Antibody Fv variants against bacterial ribosomal protein bS6

The site on bS6, a protein of the bacterial small ribosomal subunit, posed a problem of mixed chemistry. Its strands exposed aromatic and aliphatic side chains right beside acidic and basic ones, with a tyrosine-bearing loop nearby. An antibody had to cover the nonpolar surface while accommodating the charges around it.

Target sequence: MRNYELAYILDPELDEQSLAALEERIKGWIESTGGKIKTIDNWGKRRLAYPIKKRNDGYYYFVQIEIPPQAGVMIERDLRLSEQVLRFLISLQESV

Starting Fv: VH: EVTLKESGPALVKPTQTLTLTCTFSGFSLSIDELDFGWIRQPPGKALEWLANIYPKDRKRYNPSLKNRLTISKDTSKNQVVLTMTNMDPVDTATYYCARDETQDFDVWGQGTMVTVSS VL: DIQMTQSPSSLSASVGDRVTITCLASEDIDYSVAWYQQKPGKAPKLLIYAATNLESGVPSRFSGSGSGTDYTLTISSLQPEDFATYYCQQEFIRLFTFGGGTKVEIK

Predicted complex (target, then binder):
Amino acid sequence: MRNYELAYILDPELDEQSLAALEERIKGWIESTGGKIKTIDNWGKRRLAYPIKKRNDGYYYFVQIEIPPQAGVMIERDLRLSEQVLRFLISLQESV
Amino acid sequence: EVTLKESGPALVKPTQTLTLTCTFSGFSLSIDELDFGWIRQPPGKALEWLANIYPKDRKRYNPSLKNRLTISKDTSKNQVVLTMTNMDPVDTATYYCARDETQDFDVWGQGTMVTVSS
Amino acid sequence: DIQMTQSPSSLSASVGDRVTITCLASEDIDYSVAWYQQKPGKAPKLLIYAATNLESGVPSRFSGSGSGTDYTLTISSLQPEDFATYYCQQEFIRLFTFGGGTKVEIK
């Protein structure tokens, strides 16, 4: 188990129900690897420098996670396949 | 019109904590509504991003340095403050503050040179 | 982290030459690139933002291009005042990385 930050930007045009459903799916992808969510920092809607998938802003999330060594690839695959995830990045964090 | 100015010690001993202050002037918006960052440059070397601060006290740090950095705003003094712990001679650099204008740095301070030596 | 590999590290060119500087990102960064010029003893100056947009007041001989992982700064006709070091910078989900720099020397 190692500490990572999972950052992602979600489609700002999602209605409340769709956003909540996507949030739960992302949690599920993390937890299905045996991973744990430590904190979720929801920045809300922030402007983009240029459009991503014709969107001018997005919902920013920064999530501290603890996952097994191989889990990052699996989580990235699930995120990449979701059209409503505009961007994502998993970054290794030093031990806290 | 819009200006940024770094201030802090020119010399720091190894293991000490560095505190740098960036003072803003000429902005029409409150410091609480602006995005700012710190970047350093060792002599003869490349630029290195350190940290950014955003509205609602949101912060982002260079992952390789995050355990040593703290960024904050002092709204009463119109300042952004960077603290870096456990300084080492390799941290000798010019330190810049800059405005983050939607994913790039469009206004820079003149920089302040910090030397770390015993 | 996303790595930025900038090349060349230095070059020498004559006034009037076309100069090309490249940055390769380790992942698709979807135009999230800025280019900076830095003269000795001075702070960096923003030239290009969002890969292709010229910052106000920057001469039109500077241009940016590229997509995906590959980005290029071009100086169409090098001038004596273009002696400087150039940096690319990516931003991806509020993390910033600079390239290693390219020192441009005028012959």
């Amino acid at each position: 188990m190692r500490n990572y930050e999972l950052a992602y930007i979600l489609d700002p045009e999602l209605d409340e129900q769709s956003l909540a459903a996507l949030e739960e799916r992302i949690k599920g992808w993390i937890e299905s690897t045996g991973g744990k969510i430590k904190t979720i920092d929801n920045w809300g809607k922030r402007r983009l420098a240029y459009p991503i998938k014709k969107r001018n802003d997005g919902y920013y999330y920064f999530v501290q996670i603890e996952i097994p060594p191989q889990a990052g690839v699996m989580i990235e695959r699930d995120l990449r396949l979701s059209e409503q995830v505009l961007r994502f990045l998993i970054s290794l964090q030093e031990s806290v | 019109e819009v200006t940024l100015k770094e201030s802090g010690p020119a010399l720091v001993k190894p293991t000490q904590t560095l505190t740098l202050t960036c003072t803003f002037s000429g902005f029409s918006l409150s410091i609480d509504e602006l995005d700012f960052g710190w970047i350093r440059q060792p002599p003869g070397k490349a630029l290195e991003w350190l940290a950014n601060i955003y509205p609602k006290d949101r912060k982002r740090y260079n992952p390789s340095l995050k355990n040593r950095l703290t960024i904050s705003k002092d709204t009463s003094k119109n300042q952004v403050v960077l603290t870096m712990t456990n300084m080492d001679p390799v941290d000798t650099a010019t330190y810049y503050c800059a405005r983050d204008e939607t994913q790039d740095f469009d206004v820079w301070g003149q920089g302040t040179m910090v030397t770390v030596s015993s | 982290d996303i790595q930025m590999t900038q090349s060349p590290s230095s070059l020498s060119a004559s006034v009037g030459d076309r100069v090309t500087i490249t940055c390769l990102a380790s992942e698709d960064i979807d135009y999230s690139v800025a280019w900076y010029q830095q003269k000795p003893g001075k702070a960096p100056k923003l030239l290009i933002y969002a890969a292709t947009n010229l910052e106000s007041g920057v001469p039109s001989r500077f241009s940016g291009s590229g997509s995906g992982t590959d980005y290029t700064l071009t100086i169409s006709s090098l001038q004596p005042e273009d002696f400087a070091t150039y940096y690319c910078q990516q931003e991806f989900i509020r993390l910033f990385t600079f390239g290693g720099g390219t020192k441009v020397e005028i012959k």

All structures and outcomes here were computed, with no measured affinities behind them. Antibody residues are marked heavy or light and numbered sequentially along each chain, and residues without a chain name belong to the target.

Design 1 carried heavy Q103W in CDR-H3, where the glutamine had rested against target A49. The substitution was predicted to destabilize the complex relative to the start and was dropped. The tryptophan reached L48 as well as A49, but light R94 lost contact with Y60. The bulky ring may have gained its place on the loop at the expense of the fit nearby.

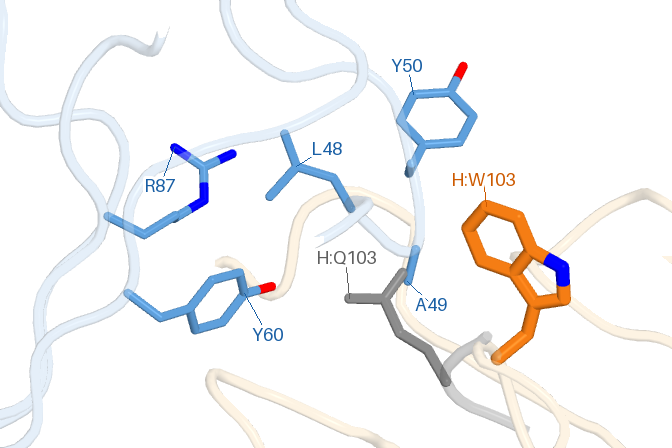
Heavy Q103W near target L48, A49 and Y60, with the old side chain in gray, the new one in orange and target residues in blue. Dashes in these pictures mark polar contacts in a single prediction; the text follows the consensus of the predictions, so the two can differ.

Design 2 combined heavy P55K + heavy Q103F + light I93K. The CDR-H2 proline had grazed R46, the glutamine had touched A49, and the CDR-L3 isoleucine had sat among A7, I9, Y60, F62, R87 and F88. This set was predicted to destabilize the complex greatly, leaving the start in place. No reliable pose emerged. Putting a lysine into a largely nonpolar patch beside R87 was a plausible cause, although the other substitutions could have contributed.

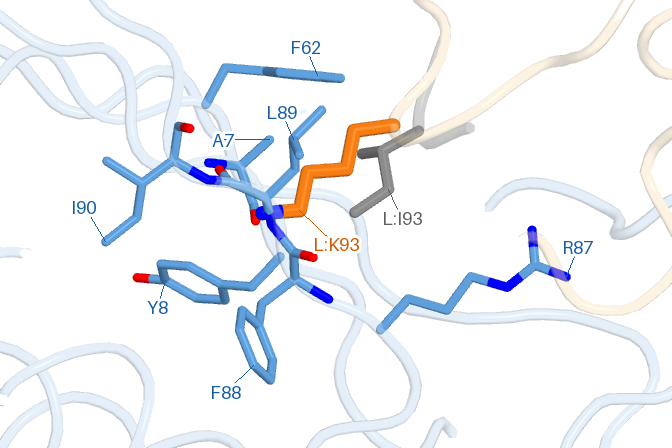
Light I93K laid onto the earlier design's pose, with target A7, F62, R87, F88 and L89.

Design 3 made the single substitution light I93L, exchanging the isoleucine in that same patch for its isomer. It was predicted to stabilize the complex and became the best design so far. The leucine kept A7, I9, Y60, R87 and F88, gave up F62, and added Y8 and L89. Since size and polarity hardly changed, moving the branch one carbon farther from the backbone probably suited the shape of these strands.

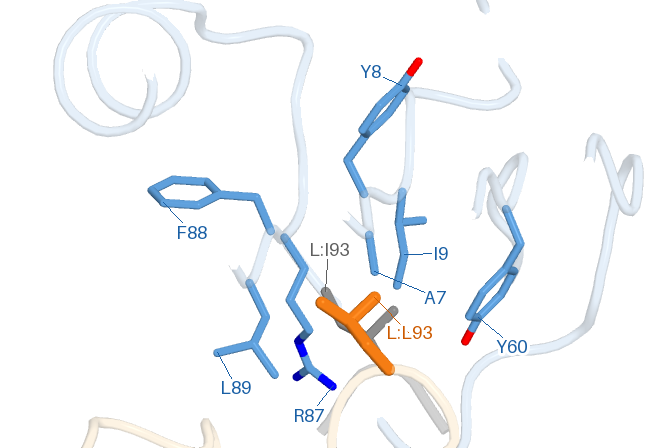
Light I93L among target A7, Y8, I9, R87, F88 and L89.

Design 4 added heavy Y54V + heavy Q103L + light L93M. In design 3, the CDR-H2 tyrosine lay against W43, the glutamine touched A49 and hydrogen-bonded to its backbone and to Y60, and the leucine occupied the patch around I9. Predicted stability was about unchanged, so design 3 stayed. The valine still met W43, heavy L103 touched A49 without the hydrogen bonds, and the methionine kept all its predecessor's partners except Y60. A flexible nonpolar chain seemed acceptable at light 93, though gains and losses might have cancelled.

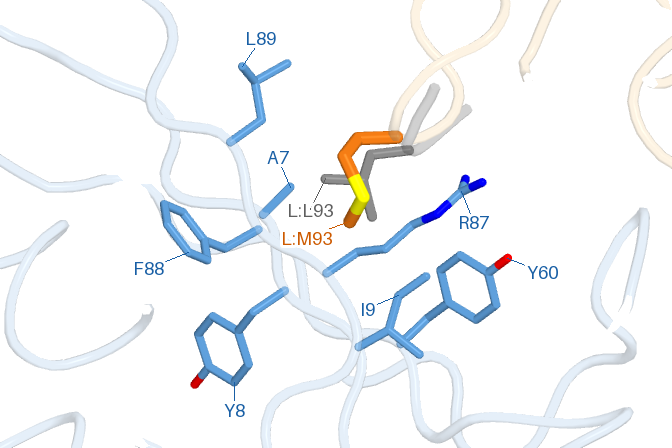
Light L93M with target A7, I9, Y60, R87 and L89.

Design 5 introduced heavy R60N in CDR-H2. The arginine had formed a salt bridge with E5 while lying against W43 and F62. The complex was predicted to be strongly destabilized, and the arginine was retained. Asparagine made no lasting contact with the target. Light R94 paired with E5 instead and left R46 and Y60, while light L93 lost Y8. The short, neutral amide apparently replaced neither the charge nor the reach of arginine, and the substitute salt bridge did not compensate.

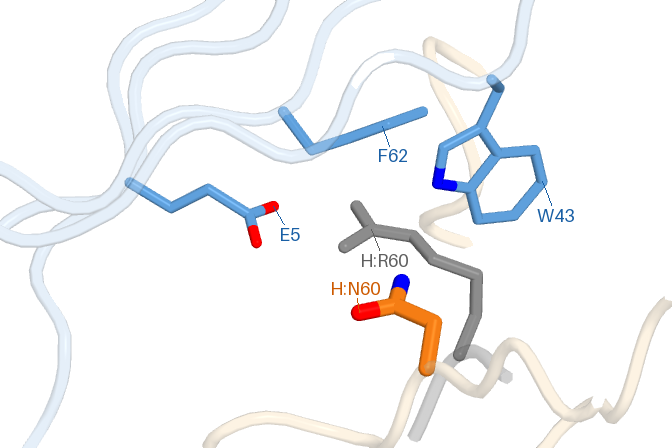
Heavy R60N beside target E5, W43 and F62.

In design 6, heavy Y54I replaced the tyrosine that leaned on W43. This was predicted to destabilize the complex and was not kept. The isoleucine touched both W43 and R46, but the light chain's contacts shifted. Light S32 moved its hydrogen bond from R87 to Y50, light D30 gained contacts with both, and light R94 lost Y60. A flat ring may have suited W43 better, although valine had been tolerated alongside other substitutions in design 4.

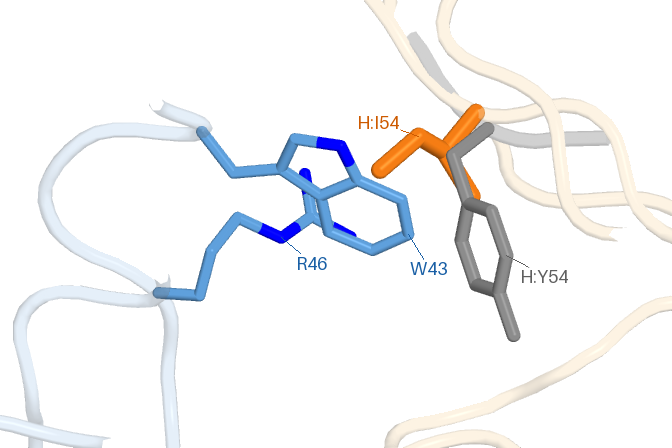
Heavy Y54I beside target W43 and R46.

Design 7 altered CDR-L1 with light Y31E + light S32Q. The tyrosine had contacted Y50, and the serine had hydrogen-bonded to R87. The pair was predicted to leave the complex about as stable as before, and design 3 remained the best design so far. The glutamate only brushed Y50, the glutamine lay against R87 without the hydrogen bond, and light L93 lost Y60. Neither original CDR-L1 contact therefore appeared essential.

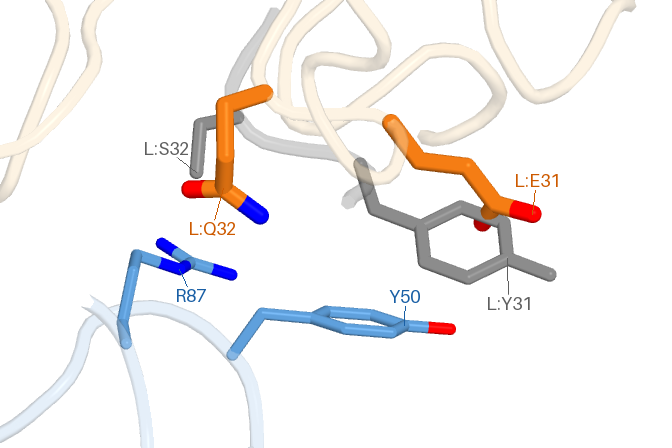
Light Y31E + light S32Q with target Y50 and R87.

Design 8 brought together heavy Y54M + heavy T102Y + heavy Q103K. The tyrosine had met W43, the CDR-H3 threonine had skimmed R47 and A49, and the glutamine had bonded to Y60 and the A49 backbone. Together they were predicted to destabilize the complex, and none was kept. The methionine contacted W43 and R46 and the new tyrosine reached R47, but the lysine found no steady partner. Light D30 gained packing against R87, and light L93 lost Y60. Trading hydrogen bonds for a positive charge near an arginine-rich surface may have hurt, as may losing the ring at heavy 54.

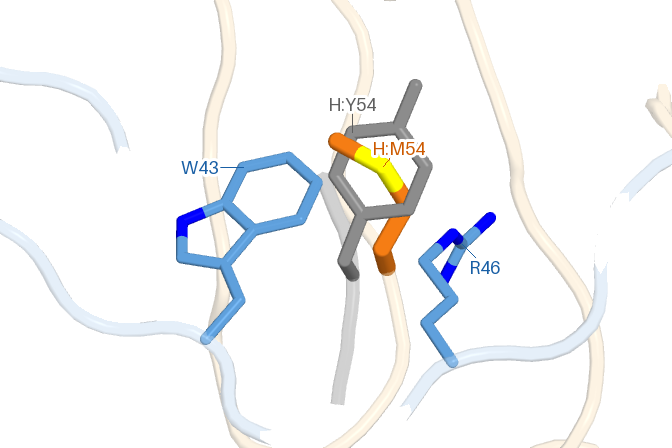
Heavy Y54M next to target W43 and R46.

Design 9 paired heavy R58K + light R94L. The CDR-H2 arginine had rested on W43 and hydrogen-bonded to the backbone of N42 and W43. The CDR-L3 arginine had lain against W43, Y60 and F62, close to the like charge of R46. The pair was predicted to stabilize the complex and was carried forward. The lysine formed a salt bridge with D41 and still touched W43, while the leucine kept the aromatic partners. Heavy Q103 lost its bond to A49, and light L93 lost Y60. Preserving packing while removing repulsion from R46 was a likely benefit, but its share could not be separated from the lysine's.

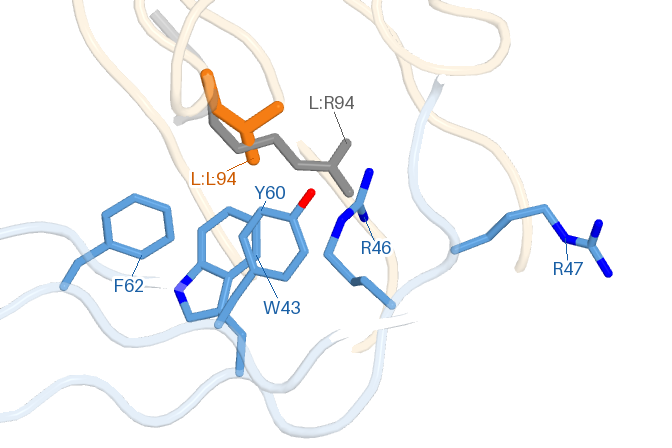
Light R94L among target W43, R46, Y60 and F62.

Design 10 applied heavy K58Q + heavy T102S + light L93Q to design 9. The lysine had engaged D41 and W43, the threonine A49, and the leucine A7, I9, R87, F88 and L89. A large destabilization was predicted, and the set was discarded. Heavy Q58 kept W43 without the salt bridge, the serine scarcely reached A49, and light Q93 lost F88. The backbone bond from light D30 to R87 also disappeared. The lost charge pair and a polar amide in the nonpolar patch could both have been costly.

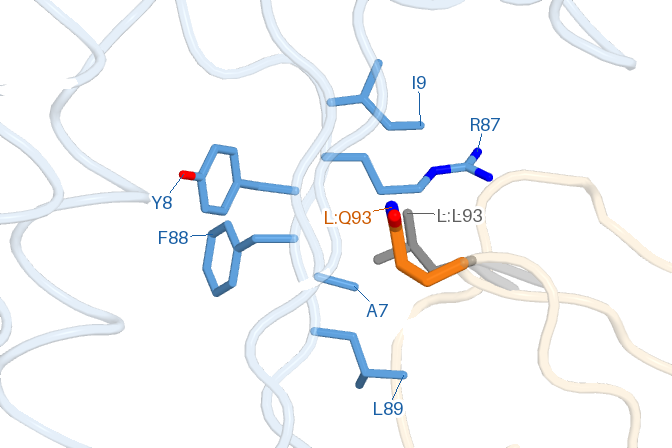
Light L93Q with target A7, I9, R87, F88 and L89.

Design 11 changed only that leucine in the I9 patch, through light L93H. Histidine was predicted to destabilize the complex severely, so design 9 stood. The ring touched the same target residues as leucine had, and the contacts alone did not explain the result. It probably paid to bury polar nitrogens without suitable partners, a reading consistent with the lysine and glutamine variants at this position.

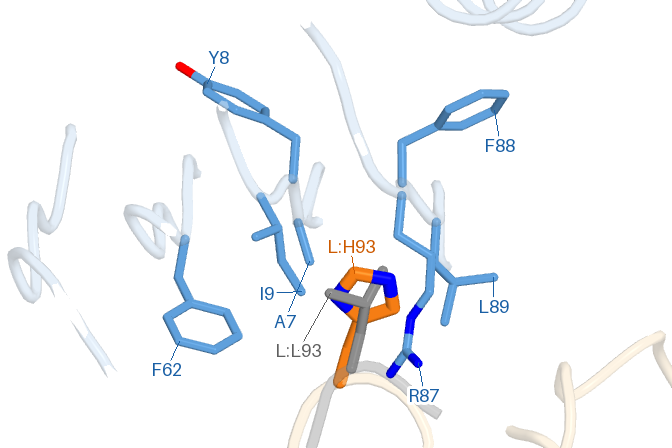
Light L93H among target A7, I9, R87, F88 and L89.

Design 12 consisted of heavy L29E + heavy K58R + light A51I. Neither the CDR-H1 leucine nor the CDR-L2 alanine had made steady contact with the target, whereas the lysine had met D41 and W43. The combination was predicted to stabilize the complex, making it the best design so far. The arginine stayed on W43 and exchanged the salt bridge for bonds to the N42 and W43 backbone, and the other new residues still lacked steady contacts. Heavy T102 gained R47, light S32 took over Y50 packing from light Y31, and light D30 and light S32 lost hydrogen bonds to R87. These contacts gave no clear explanation, though indirect effects on loop position were possible.

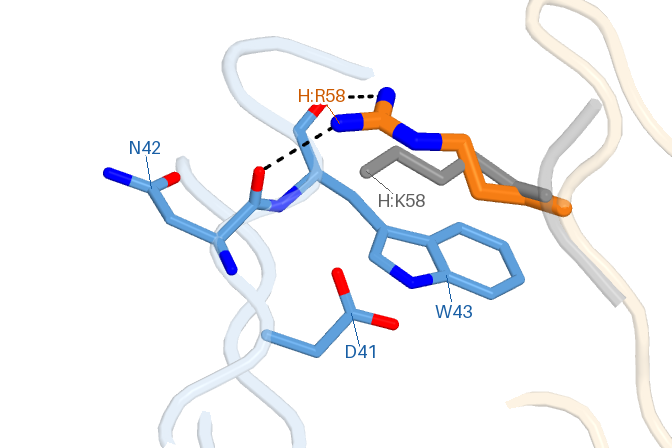
Heavy K58R beside target D41, N42 and W43.

Design 13 tested heavy Y54H, at a tyrosine that now lay against both W43 and R46. The prediction was a less stable complex, and tyrosine stayed. Histidine held on to W43 but lost R46, suggesting that the smaller ring covered this surface less well. Reaching R46 could not be the whole explanation, since isoleucine had done so in design 6 and still fared worse than tyrosine.

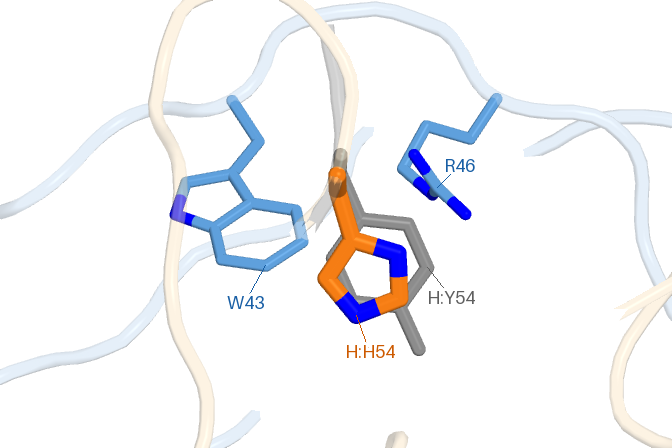
Heavy Y54H with target W43 and R46.

Design 14 carried heavy D35W + heavy R58I. The CDR-H1 aspartate had formed a salt bridge with R46, and the arginine had engaged N42 and W43. These substitutions were predicted to destabilize the complex greatly and were set aside. The antibody could not be placed with confidence, so new contacts were unknown. Neither replacement could supply the old side chain's polar interactions, and tryptophan may also have crowded the interface.

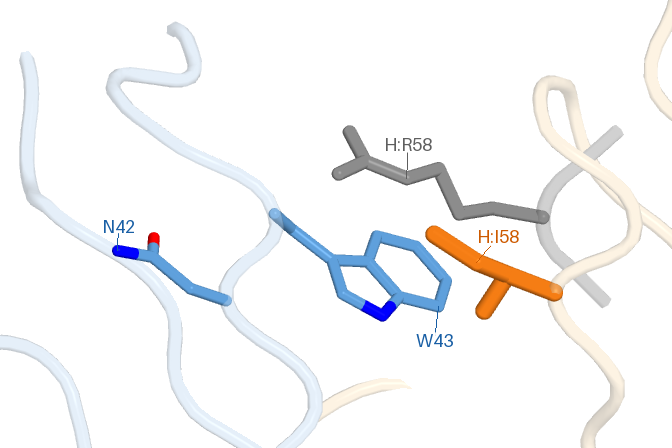
Heavy R58I near target N42 and W43.

Design 15 joined heavy R58M + light Y31F, replacing the same backbone-binding arginine and a tyrosine that by then only grazed Y50. The pair was predicted to destabilize the complex, and design 12 was retained. Methionine preserved the W43 packing without the hydrogen bonds, while phenylalanine remained at the edge of Y50. The missing polar contacts at heavy 58 seemed the likelier cause, though that substitution was not tested alone.

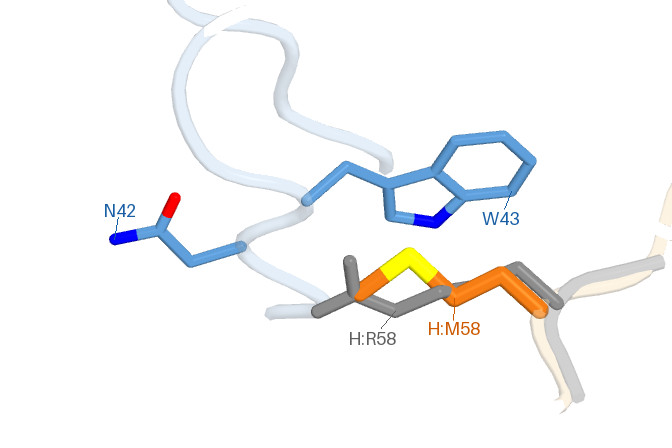
Heavy R58M beside target N42 and W43.

In design 16, heavy R60L replaced the arginine that paired with E5 and lay across W43 and F62. Predicted stability fell sharply, and the substitution was dropped. Leucine kept both aromatic contacts and lost only the salt bridge. Taken with the asparagine in design 5, this suggested that the charge pair with E5 was central to this position and that packing alone was insufficient.

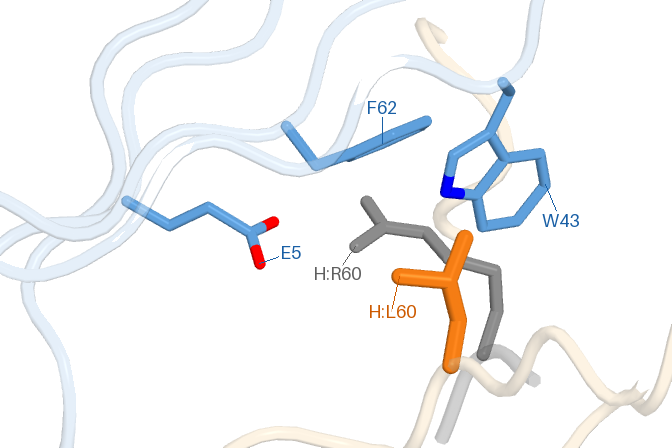
Heavy R60L with target E5, W43 and F62.

Design 17 combined heavy R58K + light Y31V + light S32N. The arginine had held N42 and W43, the tyrosine had brushed Y50, and the serine had rested against Y50. The set was predicted to stabilize the complex and replaced design 12 as the best design so far. Lysine restored the D41 salt bridge and kept W43, valine stayed marginal, and asparagine contacted both A49 and Y50 as heavy Q103 left A49. Exchanges between lysine and arginine at heavy 58 had now accompanied gains in both directions, so the CDR-L1 substitutions may have mattered here, but none was isolated.

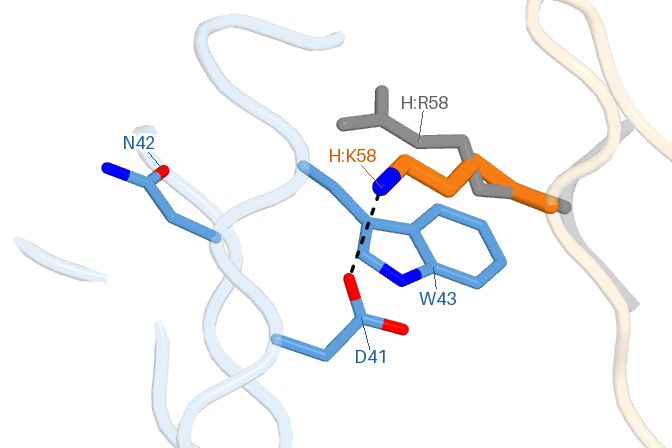
Heavy R58K next to target D41, N42 and W43.

Design 18 made the substitution light N32F at the asparagine touching A49 and Y50. It was predicted to destabilize the complex strongly and was not kept. Phenylalanine met the same residues, heavy Q103 regained A49, and the backbones of light D30 and light V31 bonded to R87 and Y50, respectively. The added contacts did not account for the loss. Because serine, glutamine and asparagine had all been accommodated, the ring may have been too bulky or too nonpolar for this spot.

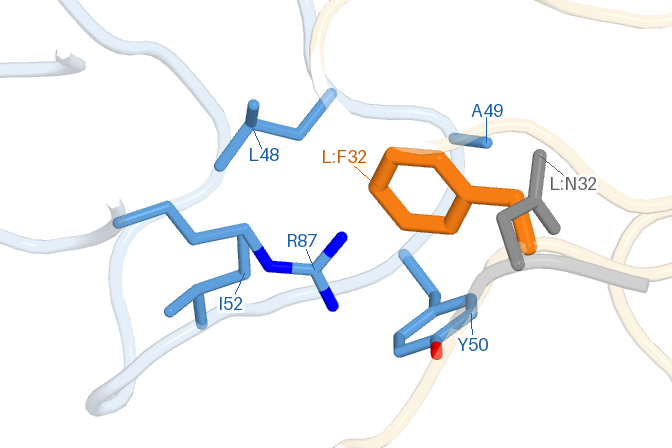
Light N32F near target A49, Y50 and R87.

Design 17 was the best overall, with a confidently modelled interface and a complex predicted to be far more stable than the starting one. It differed from the start by heavy L29E + heavy R58K + light Y31V + light S32N + light A51I + light I93L + light R94L.

Its sequence: VH: EVTLKESGPALVKPTQTLTLTCTFSGFSESIDELDFGWIRQPPGKALEWLANIYPKDKKRYNPSLKNRLTISKDTSKNQVVLTMTNMDPVDTATYYCARDETQDFDVWGQGTMVTVSS VL: DIQMTQSPSSLSASVGDRVTITCLASEDIDVNVAWYQQKPGKAPKLLIYAITNLESGVPSRFSGSGSGTDYTLTISSLQPEDFATYYCQQEFLLLFTFGGGTKVEIK

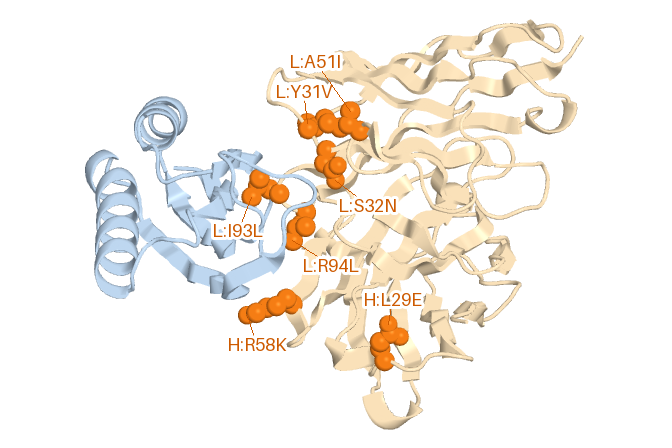
The whole final complex, with the target in pale blue, the antibody in pale orange and side chains that differ from the start as orange spheres.

The predictions favored a nonpolar CDR-L3 against the target's strands, with light F92 on R87 and L89, leucine at light 93 in the patch around A7 and I9, and leucine at light 94 against W43, Y60 and F62. Beside it they favored complementary charges: heavy R60 with E5 most clearly, heavy D35 with R46, and at heavy 58 either lysine for D41 or arginine for the neighboring backbone. Tyrosine was preferred at heavy 54 against W43 and R46, and a modest polar side chain at light 32 beside A49 and Y50. Support for heavy 35, heavy 58 and light 94 came only from combined substitutions, while light F92 and the framework hydrogen bond from heavy K66 to Q93 were never varied. The changes to avoid, by these predictions, were polar or charged residues at light 93, neutral replacements for the heavy chain's charged contacts, and large aromatic rings at light 32 or heavy 103, even where they added contacts.